Student: What is the starting design, and how does it sit on its target?

The target is proteasome assembly chaperone 3: MEQAVRQGALELHGITTEIVVQSFSDRTMVNVTQLEKMGTMLLVTSEASGMGGRSFNVKTLLGRRDDPLLLVYARQLAEQMRLDHPLLLAIALKEEGRDSATFAAVVNKVLALGQ

The starting design is a 63-residue minibinder: DVEELIEEYGDFNEEDLKEIIKIVEKLVKSSFKPPKSELNDIANRWFKLYPQLVKELKKILSQ

Predicted complex (target, then binder):
Amino acid sequence: MEQAVRQGALELHGITTEIVVQSFSDRTMVNVTQLEKMGTMLLVTSEASGMGGRSFNVKTLLGRRDDPLLLVYARQLAEQMRLDHPLLLAIALKEEGRDSATFAAVVNKVLALGQ
Amino acid sequence: DVEELIEEYGDFNEEDLKEIIKIVEKLVKSSFKPPKSELNDIANRWFKLYPQLVKELKKILSQ
Repeated sequence: MEQAVRQGALELHGITTEIVVQSFSDRTMVNVTQLEKMGTMLLVTSEASGMGGRSFNVKTLLGRRDDPLLLVYARQLAEQMRLDHPLLLAIALKEEGRDSATFAAVVNKVLALGQ
Repeated sequence: DVEELIEEYGDFNEEDLKEIIKIVEKLVKSSFKPPKSELNDIANRWFKLYPQLVKELKKILSQ
């Protein structure tokens, strides 16, 4: 089975973030939660650009639609995981868990789990 | 109901919900069993939520 599931957690300033990365050959699912909920669901798709690079399209499918931090999470993960297939991100953050240090730690943990 | 799974779900588009269902149903049907490598088994807790999410979204679409 070419499927992989990785899981982990990190704690920063008293906030626990649970992370699950589920990789398939044609898609990846990532869950990031500080609230024990799936939260907001975002879909990242990529297309080959006419300029030889990759273009990422991020769309909120369900949940908080006016939250630019979640869009940044989705784009950063797709770019750094070097995905060439869709990413479905389910993410739920506490208000006190939205700082830049937490962002960097979560991104690094997801990348480590998705290696 | 879906509000217990999703933090906030204001307006939605039926096409978007169908896309979520499509992706998540493939995850459910994969027959994947997460490894038991950690006492908390975070992945198993989340895998139990996938069928519930699909069921709730389909319920919304059938209205």

Tutor: Its three helices lie against the target's strands and loops. Helix 1 runs along target Gly39 and Gly63, helix 2 covers a hydrophobic patch around Met41, Leu61 and Leu62, and helix 3 reaches Gln7, Glu18 and Met38. All structures and binding effects here are computed predictions, not experimental findings. We compare each mutant with the reference, the best design so far.

Student: What do D16L and D41G do together?

Tutor: Predicted affinity falls. Binder Asp16 forms a salt bridge with target Lys59, whereas leucine keeps only the contact with Leu61. Binder Asp41 merely grazes target Gln7, so the lost charge pair is the likelier cause, although helix 1 also loses backbone hydrogen bonds.

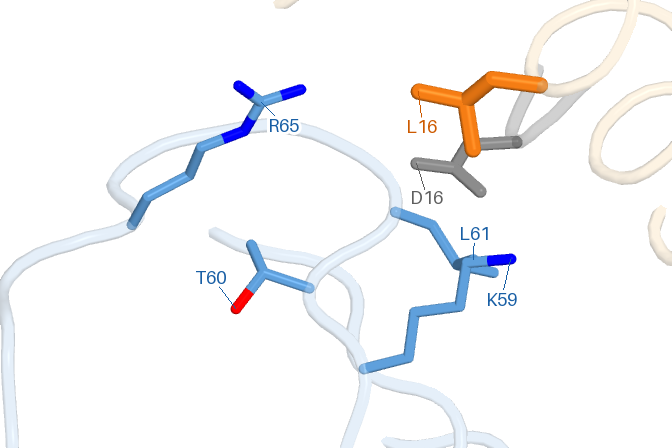
D16L near target Lys59, Leu61 and Arg65, with the old side chain gray, the new one orange and target residues blue. Here and below, any dashes link polar atoms that lie close in one sampled model; only those that persist from model to model count as bonds in the text.

Student: And D41G with P34M?

Tutor: Predicted binding is about the same. Methionine in this binder loop reaches target Val5, which proline does not, without evident benefit. Position 41 still just brushes Gln7.

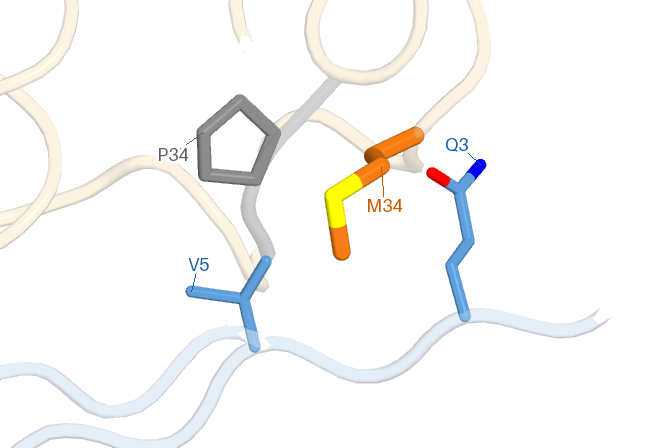
P34M near target Gln3 and Val5, with the old binder overlaid on the new pose.

Student: What about I20L, in helix 2?

Tutor: It is predicted to strengthen binding, and becomes the reference. Leucine keeps isoleucine's contacts with target Met41, Leu61 and Leu62, and adds Leu88. Branching farther from the backbone probably lets it fill this hydrophobic patch better. Nearby, binder Asp16 gains a salt bridge to target Arg65, and Glu19 gains one to Lys59.

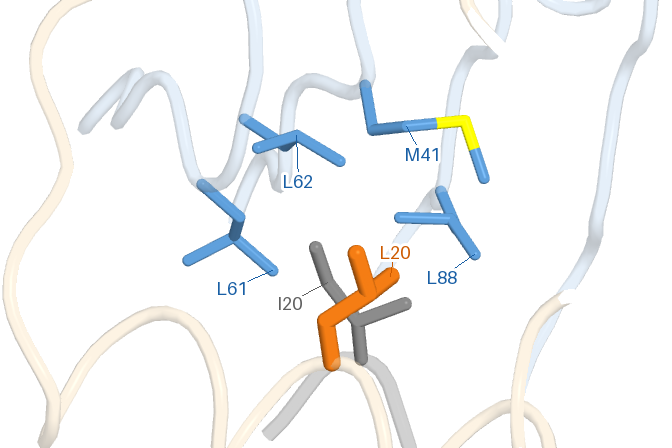
I20L among target Met41, Leu61, Leu62 and Leu88.

Student: Does F47L matter?

Tutor: Predicted affinity hardly moves. Either side chain in helix 3 only skims target Gln22, so the ring seems dispensable in this design. We keep phenylalanine.

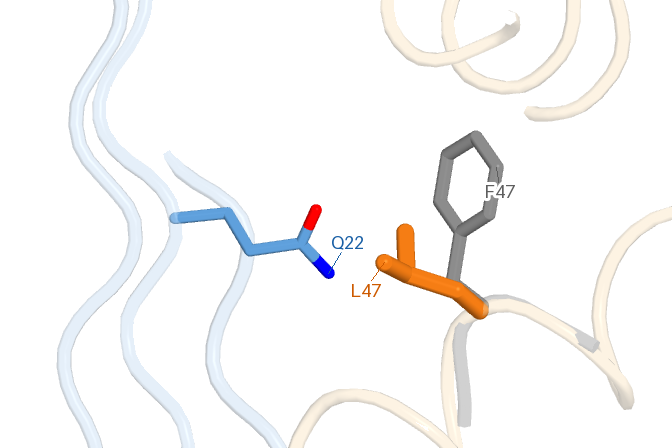
F47L beside target Gln22.

Student: How do G10L, S30R and F32T fare together?

Tutor: This is a better predicted binder, and all three carry forward. Binder Ser30 hardly reaches target Gln3, while arginine lies against Phe24 and pairs with Asp26, despite the like charge of Arg27 nearby. Binder Thr32 trades phenylalanine's packing against target Gln3 and Val5 for a backbone hydrogen bond to Gln3. Leu10 has no lasting contact. Arginine's long, charged side chain plausibly suits this site, but no substitution is isolated.

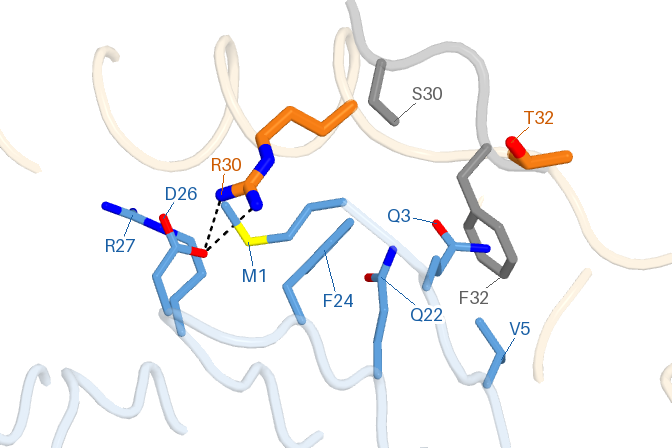
S30R and F32T near target Gln3, Val5, Phe24, Asp26 and Arg27.

Student: What happens with F12E, D41G and W46M?

Tutor: A large predicted loss, with no reliable placement of the binder. In the reference, binder Trp46 spreads across target Val20, Thr33, Glu36, Lys37 and Met38, an area methionine would struggle to cover. Asp41 now hydrogen-bonds to target Gln7, and Phe12 lightly touches Leu62 and Arg65. Any of these substitutions could contribute.

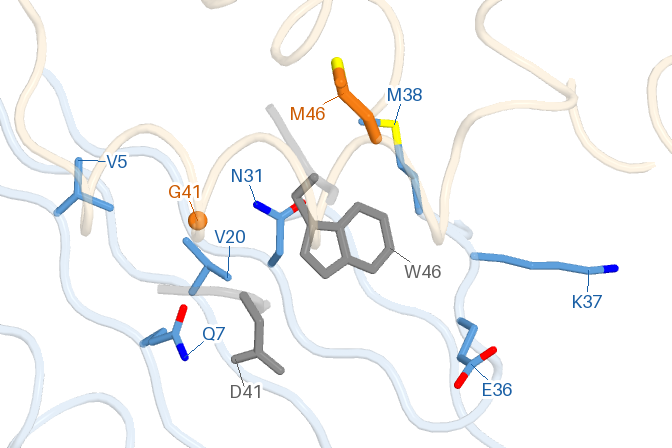
W46M and D41G overlaid on the earlier pose, near target Gln7, Val20, Lys37 and Met38.

Student: What about reversing a charge with K26E?

Tutor: Predicted affinity is essentially unchanged, so the reference stays. Binder Lys26 sits near the like charge of target Arg27, and glutamate turns that into a salt bridge. Perhaps competition from water leaves the pair worth little.

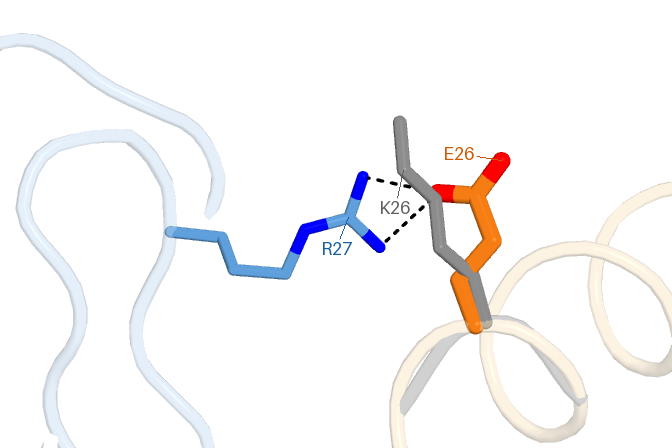
K26E beside target Arg27.

Student: And E8K, D16L and A43D?

Tutor: Together they are expected to reduce affinity sharply, and the pose becomes uncertain. In the reference, binder Glu8 meets target Gly63 and Arg64, Asp16 pairs with Lys59 and Arg65, and Ala43 nestles against Val20. Leucine cannot make those salt bridges, and aspartate would push a charge against valine. Either could be costly.

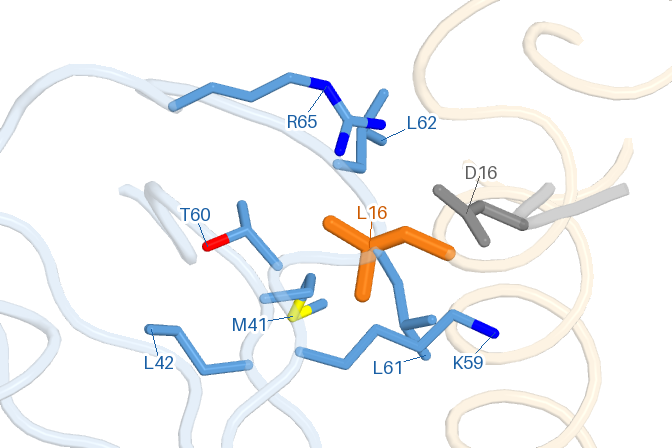
D16L overlaid on the earlier pose, near target Lys59, Leu61 and Arg65.

Student: How about L20R, R30I and R45S?

Tutor: Predicted affinity falls steeply, leaving no trustworthy pose. Arginine at binder position 20 would bring a charge into the Met41, Leu61, Leu62 and Leu88 patch. The other substitutions remove salt bridges from binder Arg30 to target Asp26 and from Arg45 to Glu18. Their shares of the loss cannot be separated.

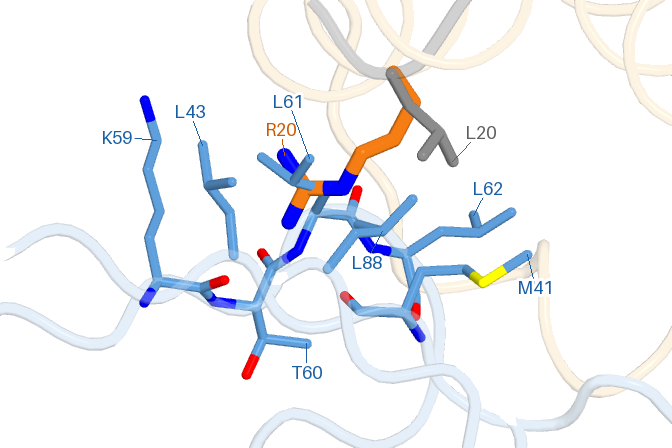
L20R overlaid on the earlier pose, among target Met41, Leu61, Leu62 and Leu88.

Student: What do I6V and F12E do?

Tutor: They make a far poorer predicted binder, with no dependable pose. Binder Ile6 rests against target Gly39 and Leu62, and valine has less reach. Phe12 has little target contact, so it may instead support the binder's own loop.

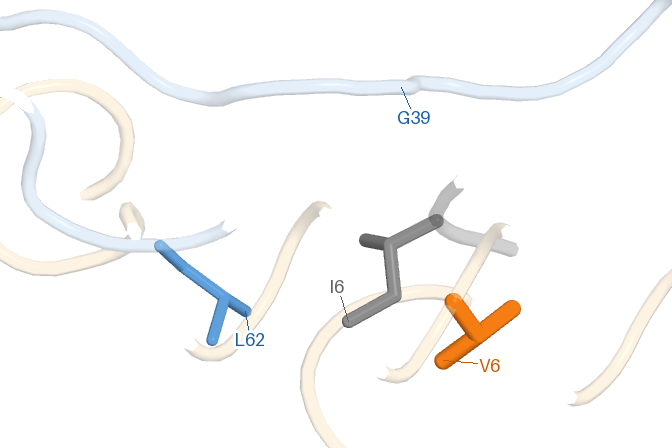
I6V overlaid on the earlier pose, near target Gly39 and Leu62.

Student: And D11K with L57I?

Tutor: The pair is predicted to weaken binding greatly, and the binder's placement is unresolved. Binder Asp11 only grazes target Arg65, as Leu57 does Leu62. Lysine might repel that arginine, and isoleucine might disturb helix 3, but such light contacts do not explain so large a loss.

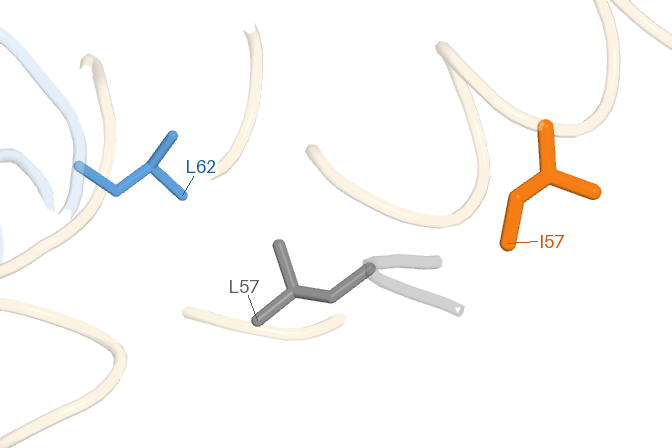
L57I overlaid on the earlier pose, near target Leu62.

Student: What does E8K do alone?

Tutor: Predicted binding stays roughly level, and we retain glutamate. Lysine gives up the backbone hydrogen bond to target Gly63 and the contact with Arg64, apparently at little cost. That points toward D16L or A43D, or the combination, in the earlier triple mutant.

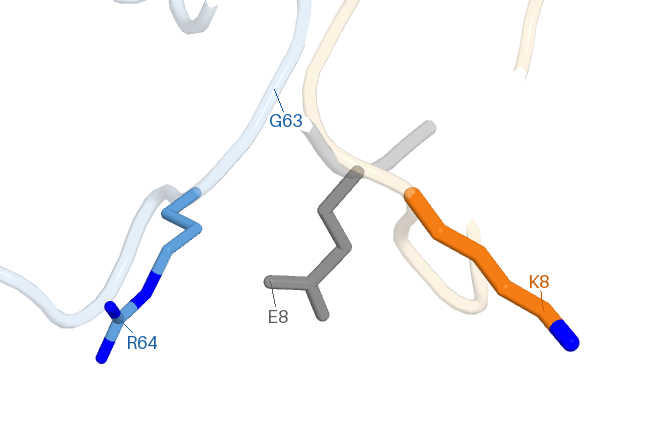
E8K near target Gly63 and Arg64.

Student: What about L10K with E56I?

Tutor: A predicted gain, giving a new reference. Neither position holds a target contact before or after, so the effect is presumably indirect. Helix 1 changes its grip: binder Glu8 pairs with target Lys37 and Tyr9 hydrogen-bonds to the Gly39 backbone, while Leu5 loses its backbone bonds to Met38 and Gly39. Neither substitution can take the credit alone.

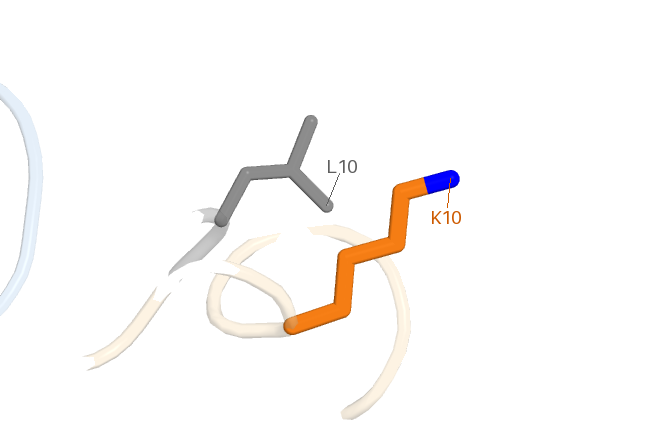
L10K, with no target residue close enough to draw.

Student: And Q63E, at the binder's C-terminus?

Tutor: Predicted affinity falls. Neither glutamine nor glutamate steadily touches the target. Binder Leu53 loses contact with target Met41, but the contacts offer no clear reason why.

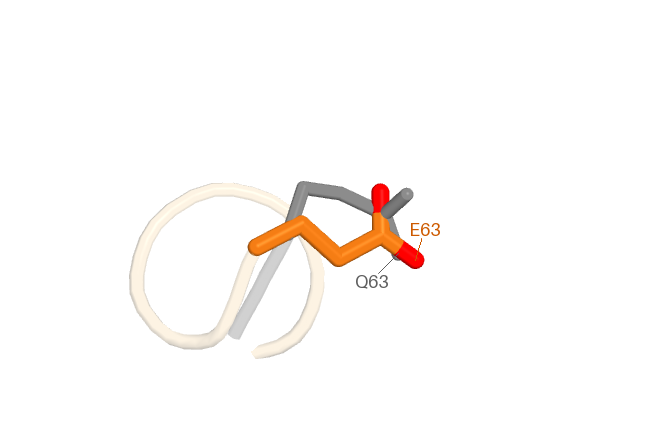
Q63E, with no target residue close enough to draw.

Student: How do F12E and K58R fare?

Tutor: They are expected to reduce affinity. Binder Glu12 does engage the target more than phenylalanine, touching Leu62, hydrogen-bonding to the Gly63 backbone and pairing with Arg65. However, binder Tyr9 loses its hold on Gly39, and Leu17 leaves Leu62. Position 58 stays out of contact. The new bonds may come at the expense of neighboring packing.

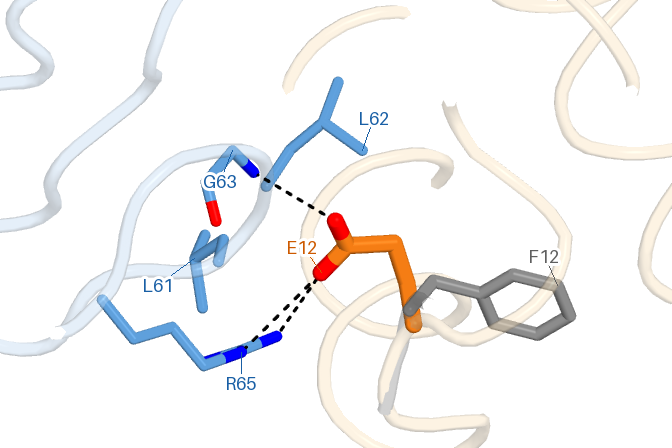
F12E near target Leu61, Leu62, Gly63 and Arg65.

Student: What does P34M do by itself?

Tutor: On this reference, it is a poorer predicted binder. Methionine reaches target Gln3 and Val5, where proline only brushes Val5. Yet backbone hydrogen bonds disappear between binder Thr32 and Gln3, and from Leu39 and Asp41 to Gln7. Proline may steady the loop for those bonds. The earlier neutral result, with D41G and before Thr32 arrived, suggests that its value depends on context.

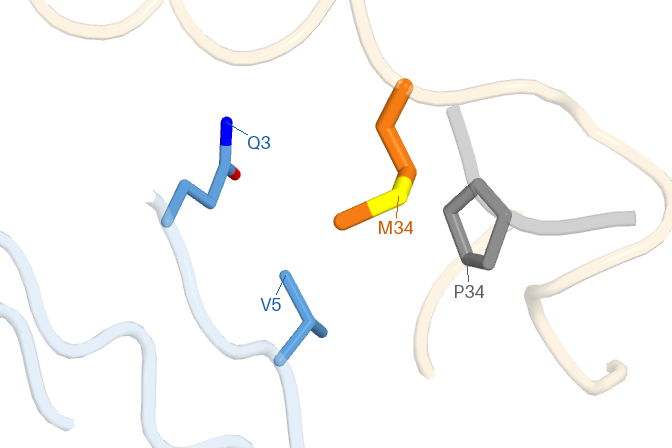
P34M near target Gln3 and Val5, with the old binder overlaid on the new pose.

Student: And I6V, F12E and P51K together?

Tutor: Predicted affinity drops substantially, and the pose shifts. Binder Val6 now meets target Val5, while Glu12 and Lys51 have no stable contacts. The bonds from binder Glu8 to target Lys37 and from Tyr9 to Gly39 vanish. Every mutant containing F12E is a predicted loss, which casts suspicion on it, though it never appears alone.

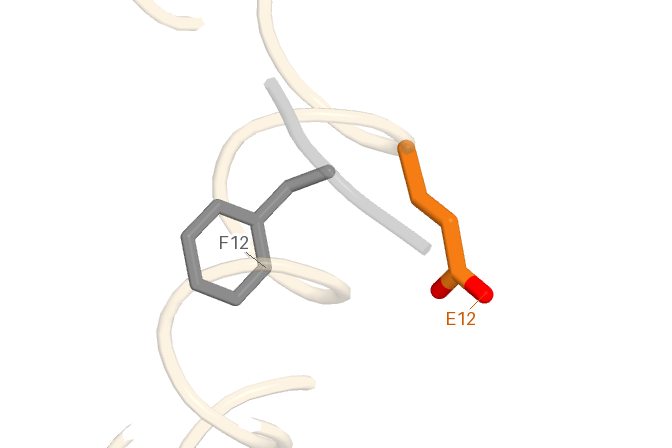
F12E, with the old binder overlaid on the new pose and no target residue close enough to draw.

Student: Which design is best overall?

Tutor: The one carrying G10K, I20L, S30R, F32T and E56I, a far better predicted binder than the start, with a confidently modelled interface.

Its sequence is: DVEELIEEYKDFNEEDLKELIKIVEKLVKRSTKPPKSELNDIANRWFKLYPQLVKILKKILSQ

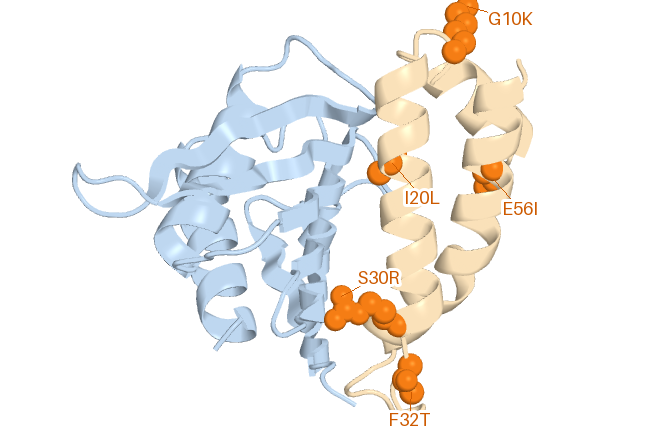
The final complex, with the target pale blue, the binder pale orange and side chains differing from the start as orange spheres.

Student: So what does this target want from a binder?

Tutor: The predictions favor hydrophobic packing bordered by complementary charges. Binder Leu20 has the clearest support, filling the patch of target Met41, Leu61, Leu62 and Leu88, with Leu17 and Ile23 alongside. Bulky Trp46 covers target Val20 and Met38, and small Ala43 fits against Val20.

Around these, the favored design has acids at binder positions 8, 16 and 19, facing target Lys37, Arg65 and Lys59, and arginines at 30 and 45, facing Asp26 and Glu18. Hydrogen bonds link binder Tyr9 to target Gly39, Thr32 to Gln3, and the start of helix 3 to Gln7. Most of these roles are inferred from contacts and combined substitutions.

The predictions argue against charges at binder positions 20 and 43, stripping the acid from 16, or replacing Phe12 and, in this design, Pro34. They also caution against chasing extra contacts: a new salt bridge can bring no predicted gain, while residues away from the target can still matter.